Student: The target is a polyketide cyclase from a Verrucomicrobiaceae bacterium.

Target sequence: MPQQDRPDAVIHNSRILSASPDKVFAAFENPDKLATWWGPAGFTNTFGNFEFVPGGNWIFTMHGPNGTDHHNESVFLEIVKDRRIVLEHTVQPWFRLTVALTPDGRGTLLTWNQEFESPEFAAQIREFCGKANEQVLDRLQSLLAGD

Starting nanobody sequence: EVQLLESGGGLVQAGDSLRLSCAASGRTVSTYDVGWFRQAPGKEREFVAAILSFGDFTYYADSVKGRFTISRDNAKNTVYLQMNSLKPEDTAIYYCAARKSLMLYLDFSEGKFDYWGQGTQVTVSS

Modelled complex:
């Protein structure tokens, strides 16, 4: 585990969502919902394990639009109902994702802080990863709008 | 399982442009990471450029940044290397190589690539 914050190793995104924090949190907690919005545009998911508790495993395959399969393994490090989810992606590329949900009127300010293994790695992918994360958040926003 | 065939090499003058092609068969190239490597006489084979299946990320060796562009045409199952502003130092046999896609795998050492073409000669005269 990293022993210090490395701000230059972190890729930040944020989104103001009209759904309340509990509805946004439910979109992570419910594996049927999560599978529909996780990943950039055109990606789909097949979940193996989904143990949504601190220390729980999340193991799944992402299916790319070009027919590629990407094995993913993560562990949930912290879950605070309706407020915060921290997970660590334990296969390449390593990252720790912190999602924080802050009430914003009737809606939610979602912050997405994705820390990679080094500032050099983060710099190499910053533009792409930032855009991919916006696509993920677009899919979350669309899911929540249809609820 | 994927088979690669390079073409488009030749003799050109310094400052000219040339486009290399890497035609794939047996498997769809878009599901592989594809790299270009080159080997000048008496030198080790070195990385030139790569395109990842994930997100179409492109990476370039410092010596070619701004001059070379890698791209993929899925309809033709082909990866291209557009080489502009060629220099005599670019003279080499150019090889196309592929490996099964991994999400954001940025190690472009030649030992990380499993499938190789036979190479195409590029000669840049002064």

Tutor: All structures and outcomes discussed here are predictions from a structural model, plausible but not confirmed by measurement.

Student: What does the binder substitution T31->N, in CDR1, do?

Tutor: It is predicted to diminish binding, so the starting design remains the baseline. Asparagine replaces a small hydroxyl-bearing side chain with an amide, but the model cannot place either version reliably on the target, so there are no contacts to explain the difference.

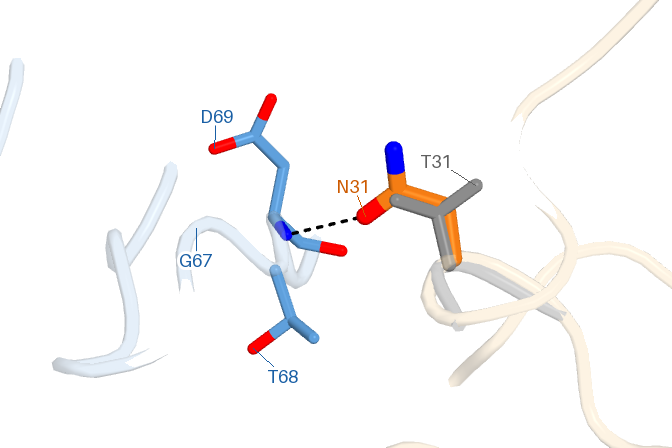
T31->N with the old binder laid onto the new pose, showing the old side chain in gray, the new one in orange and target residues G67, T68 and D69 in blue. Dashes in these pictures mark polar contacts in a single prediction; the discussion ignores those that don't recur across predictions.

Student: How about M103->Y, in CDR3?

Tutor: This variant also ranks lower and is set aside. A flexible side chain becomes a bulkier aromatic one, but the binding arrangement is uncertain both before and after, leaving the cause open.

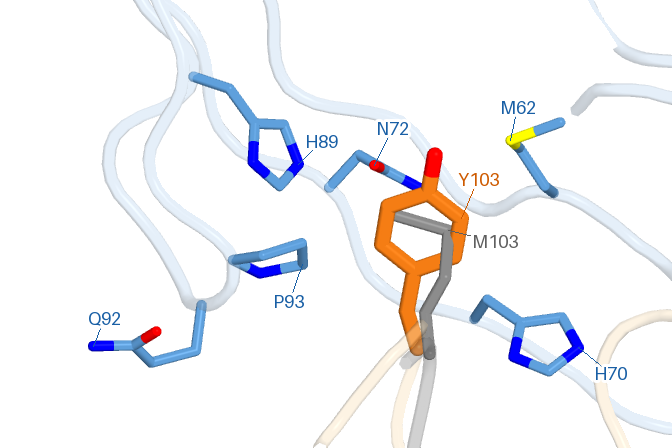
M103->Y, with target residues including H70, N72, H89 and P93.

Student: What happens with S53->E, in CDR2?

Tutor: It is expected to enhance affinity greatly, and it becomes the baseline. The binder now has a well-defined position on the target. Its E53 hydrogen-bonds to the target's T68 and H70, makes a backbone hydrogen bond to N66, and rests against N66 and T68. Glutamate is longer than serine and its carboxylate is a good hydrogen-bond acceptor, so it probably anchors CDR2 by reaching this polar patch.

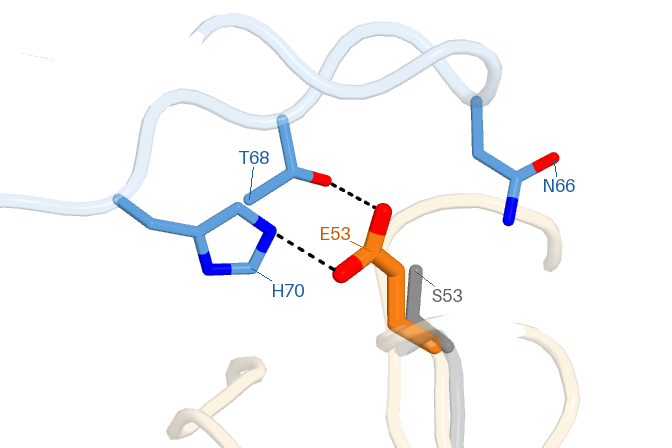
S53->E, with target residues N66, T68 and H70.

Student: With E53 in place, what does S30->T in CDR1 do?

Tutor: Predicted binding is essentially unchanged, and the baseline keeps S30. Serine only grazes the target's N66, and threonine grazes N66 and T68, while the binder's E53 stops resting against N66. The added methyl group seems to find little to do at this edge of the interface.

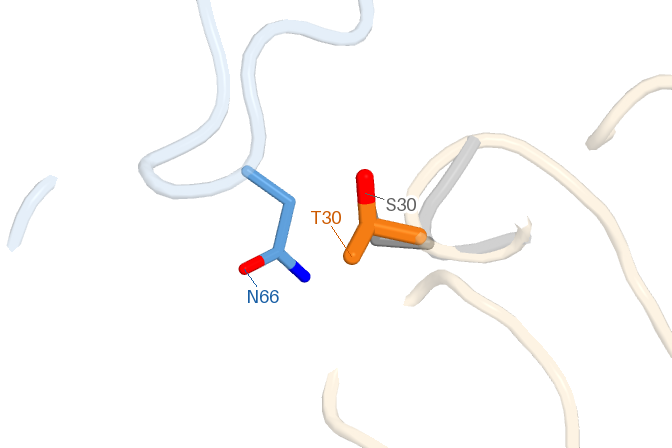
S30->T, with target residue N66.

Student: And L106->F, in CDR3?

Tutor: That variant is far less likely to bind, by the model, so leucine stays. L106 lies against F121 and Q124 in a helical part of the target, whereas phenylalanine meets I125 and F128. Elsewhere, the binder's F57 loses I125, and its Y59 loses both packing and a hydrogen bond with Q124. New contacts, from binder D56 to target N66 and binder L104 to target P93, do not compensate. The larger ring may disturb how neighboring side chains sit along the helix.

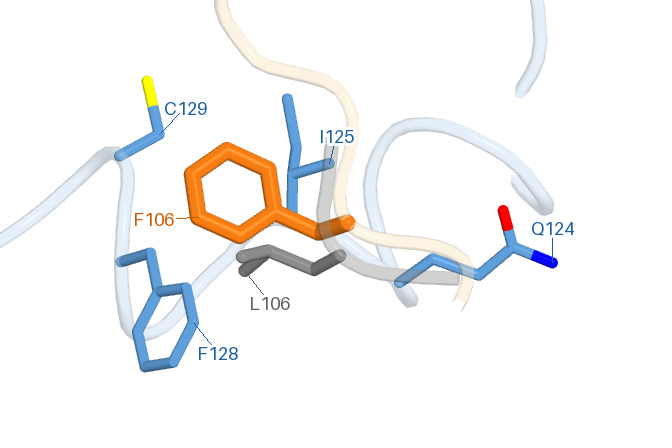
L106->F with the old binder laid onto the new pose, alongside target residues Q124, I125, F128 and C129.

Student: What comes of M103->I?

Tutor: It is predicted to diminish binding sharply and is not kept. Both side chains contact the target's H70 and P93. The binder's Y59 loses its hydrogen bond to Q124 and its L104 gains contact with P93, which hardly explains so large a drop. Since tyrosine also ranks below methionine here, the site may prefer a flexible, unbranched chain.

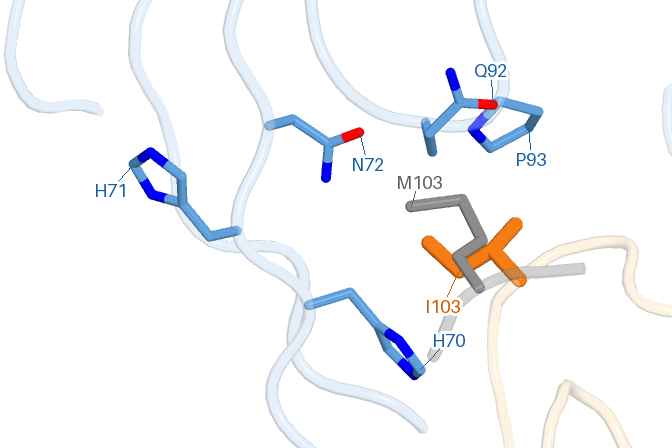
M103->I, with target residues H70, H71, N72, Q92 and P93.

Student: Next door in CDR3, what about L102->P?

Tutor: This one ranks higher and joins E53 in the baseline. Leucine has no consistent contact with the target, but proline sits against Q92, and the binder's L104 gains a backbone hydrogen bond to that same residue. The binder's S30 and D56 also form hydrogen bonds with the target's N66, S30 to its backbone. Proline restricts backbone rotation, so it may hold CDR3 in a shape that suits the loop around Q92.

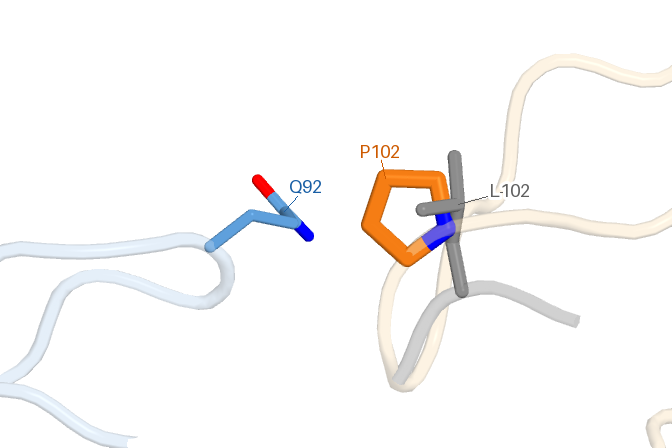
L102->P, with target residue Q92.

Student: One variant combines G55->L in CDR2 with Y105->L in CDR3. How does it fare?

Tutor: The pair is predicted to boost binding, and both substitutions enter the baseline. Glycine only brushes the target's F128, while L55 nestles against P40, F43 and F128. Position 105 skims the target's Q92 with either side chain. Meanwhile, the target's N66 loses its hydrogen bonds with S30 and D56 and its packing with E53. Covering a hydrophobic patch with leucine plausibly outweighs those losses, though this variant cannot separate the two substitutions.

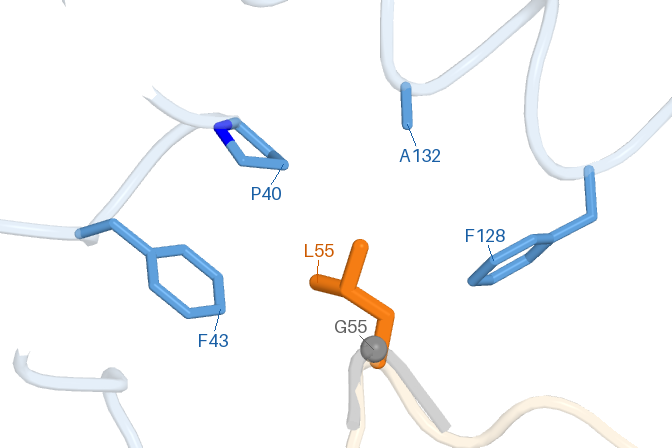
G55->L, with target residues P40, F43, F128 and A132.

Student: What does L55->A do on its own?

Tutor: It is expected to reduce affinity greatly, so L55 stays. Alanine gives up the target's P40 and F128 and scarcely reaches F43. In the binder, F54 also loses F128, F57 loses I125, and Y59 loses its hydrogen bond to Q124, while S30, T31 and E53 gain contacts around the target's N66 and G67. This suggests that leucine's bulk helps seat CDR2 as a whole on the hydrophobic surface.

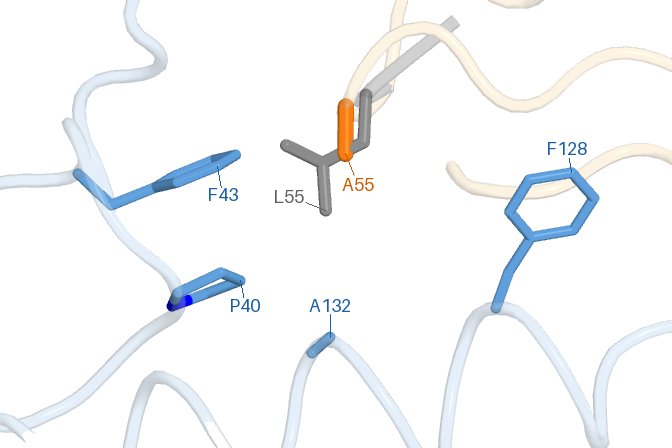
L55->A, with target residues P40, F43, F128 and A132.

Student: How does L106->F behave now that the baseline has P102, L55 and L105?

Tutor: Again it ranks far lower and is dropped. This time phenylalanine keeps leucine's target partners, F121 and Q124, and adds I125. However, the binder's Y59 loses its hydrogen bond to Q124, and the target's Q92 loses both its contact with P102 and its backbone hydrogen bond from L104. Making room for the ring may cost more elsewhere than the added contact returns.

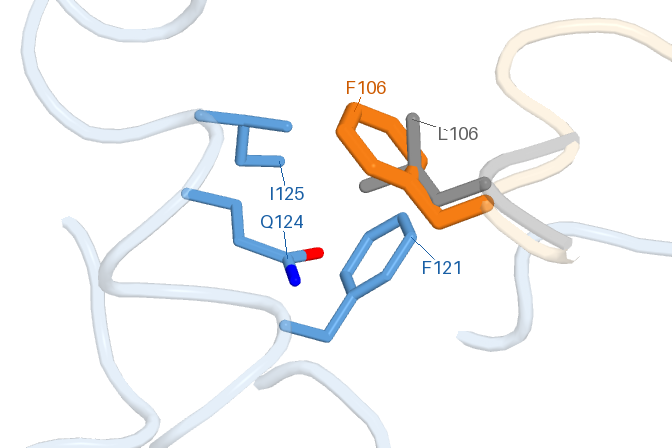
L106->F, with target residues F121, Q124 and I125.

Student: What about L55->I together with L104->I?

Tutor: By the model, this variant is less likely to bind, and both leucines remain. I55 holds the target's P40 and F43 but not F128. I104 meets F121, giving up F128 and the backbone hydrogen bond to Q92. The binder's F54 also leaves F128, although E53 and D56 gain contacts with N66, and F57 with Q124. Isoleucine branches closer to the backbone than leucine and may fit less well around F128, but neither substitution can be blamed alone.

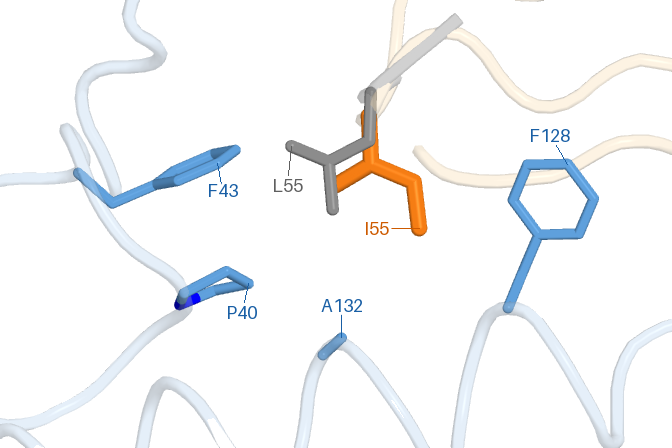
L55->I, with target residues P40, F43, F128 and A132.

Student: In CDR2, Y59->F removes a hydroxyl group. What follows?

Tutor: Expected affinity stays about level, and the baseline keeps Y59. Phenylalanine cannot hydrogen-bond to the target's Q124, but it still lies against that residue and also reaches I125. The binder's F54 and L55 lose F128, and a backbone hydrogen bond to N66 passes from E53 to S30. The hydroxyl thus appears dispensable, so losing its bond probably does not by itself explain the earlier drops. Some loss of contact with F128 seems tolerable too.

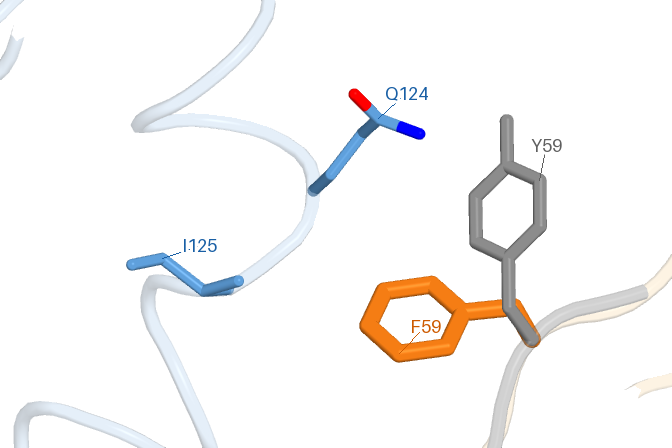
Y59->F, with target residues Q124 and I125.

Student: And S30->D combined with L106->F?

Tutor: Together they are predicted to diminish binding severely, and neither is kept. D30 makes a backbone hydrogen bond to the target's N66, which serine only grazes, and F106 again adds I125 to F121 and Q124. The binder's E53 loses its backbone hydrogen bond to N66, and Y59 its hydrogen bond to Q124. Phenylalanine is the likelier cause, given how it fares alone, while aspartate's own effect is unknown.

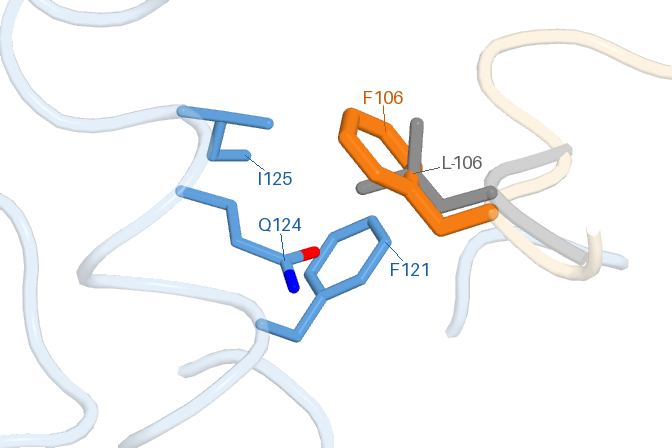
L106->F in the variant that also carries S30->D, with target residues F121, Q124 and I125.

Student: What is the effect of F54->M in CDR2 with P102->F in CDR3?

Tutor: The variant ranks far below the baseline, which stays as it is. M54 keeps the target's F43 but trades F128 for H70. F102 contacts Q92 as proline does, yet the backbone hydrogen bonds from binder L104 to Q92 and binder E53 to N66 disappear. Losing aromatic packing at 54, losing proline's restraint at 102, or both could be responsible.

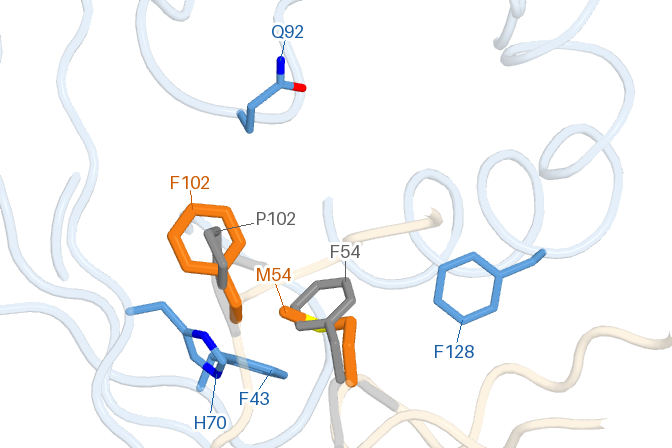
F54->M and P102->F, with target residues F43, H70, Q92 and F128.

Student: How does L55->Q turn out?

Tutor: It is expected to reduce affinity, so leucine is retained. Glutamine keeps the target's P40 but loses F43 and F128, and the binder's F54 and F57 come away from F128 and I125, respectively. Y59's hydrogen bond moves to the backbone of Q124, and S30 gains contacts with N66. A polar amide probably suits this greasy patch poorly, although its length may explain why the predicted penalty is smaller than with alanine.

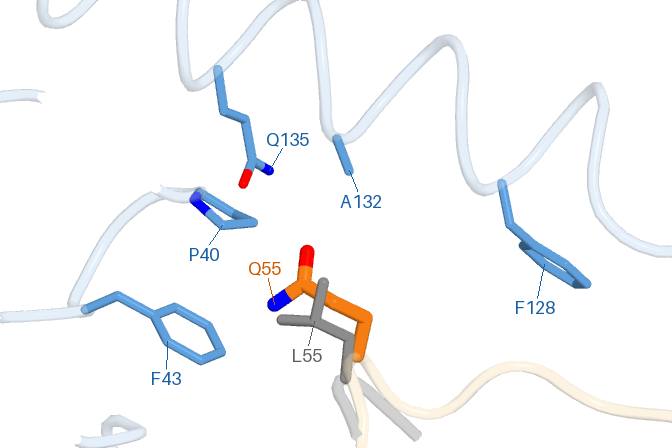
L55->Q, with target residues P40, F43, F128, A132 and Q135.

Student: What about E53->S, which restores the starting residue?

Tutor: That makes the design less likely to bind, by the model, and E53 stays. Serine only just reaches the target's T68 and H70, and the hydrogen bonds to them and to N66 are gone. The binder's S30 and T31 settle against N66 and T68 without making up the difference. Glutamate's reach still appears to matter, though the loss is smaller than the original gain, perhaps because the later substitutions help hold the binder in place.

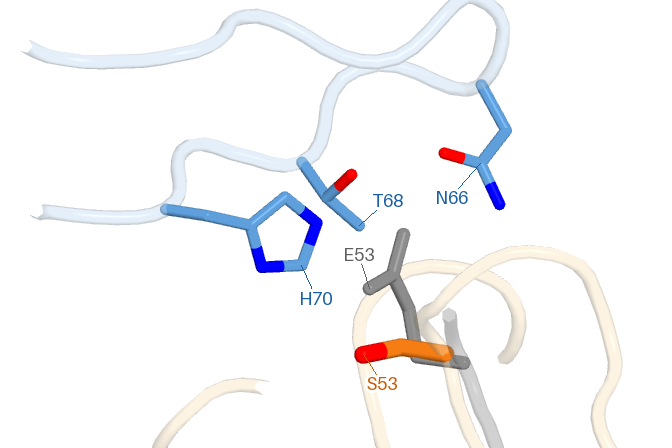
E53->S, with target residues N66, T68 and H70.

Student: Which design comes out best overall?

Tutor: The one carrying S53->E, G55->L, L102->P and Y105->L. It ranks far higher than the starting design, and its interface is predicted with confidence.

Final sequence: EVQLLESGGGLVQAGDSLRLSCAASGRTVSTYDVGWFRQAPGKEREFVAAILEFLDFTYYADSVKGRFTISRDNAKNTVYLQMNSLKPEDTAIYYCAARKSPMLLLDFSEGKFDYWGQGTQVTVSS

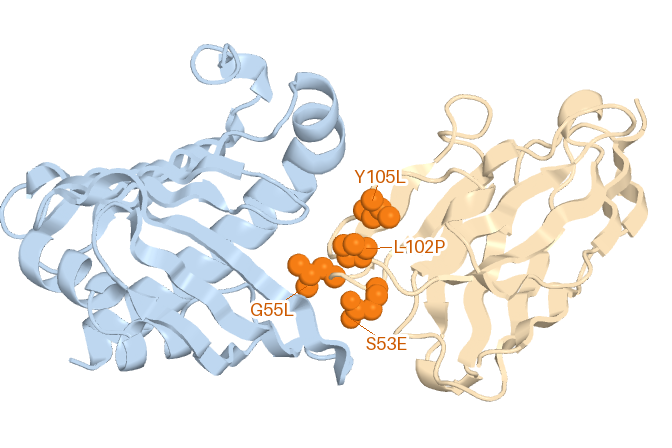
The whole final complex, with the target in pale blue, the binder in pale orange and the side chains that differ from the start as orange spheres.

Student: So what does this target want from a binder?

Tutor: The predictions favor a polar anchor beside a closely fitted hydrophobic surface, built from CDR2 and CDR3. The anchor is the binder's E53, long enough to hydrogen-bond with the target's T68 and H70. Next to it, F54 and L55 cover the target's F43 and F128, with L55 also reaching P40. The binder's aromatic F57 and Y59 lie along the helix at Q124, I125 and F128, and position 59 does about as well without its hydroxyl.

In CDR3, the model favors proline at 102 against the target's Q92, flexible methionine at 103 against H70 and P93, and leucine at 106 against F121 and Q124. The binder's L104 links Q92 and F128, though its own contribution, like those of F54, F57 and L105, is not isolated.

The predictions argue against serine at 53, a small or polar residue at 55, isoleucine at 103 and, most consistently, phenylalanine at 106. They favor side chains that fill their own site while leaving their neighbors seated.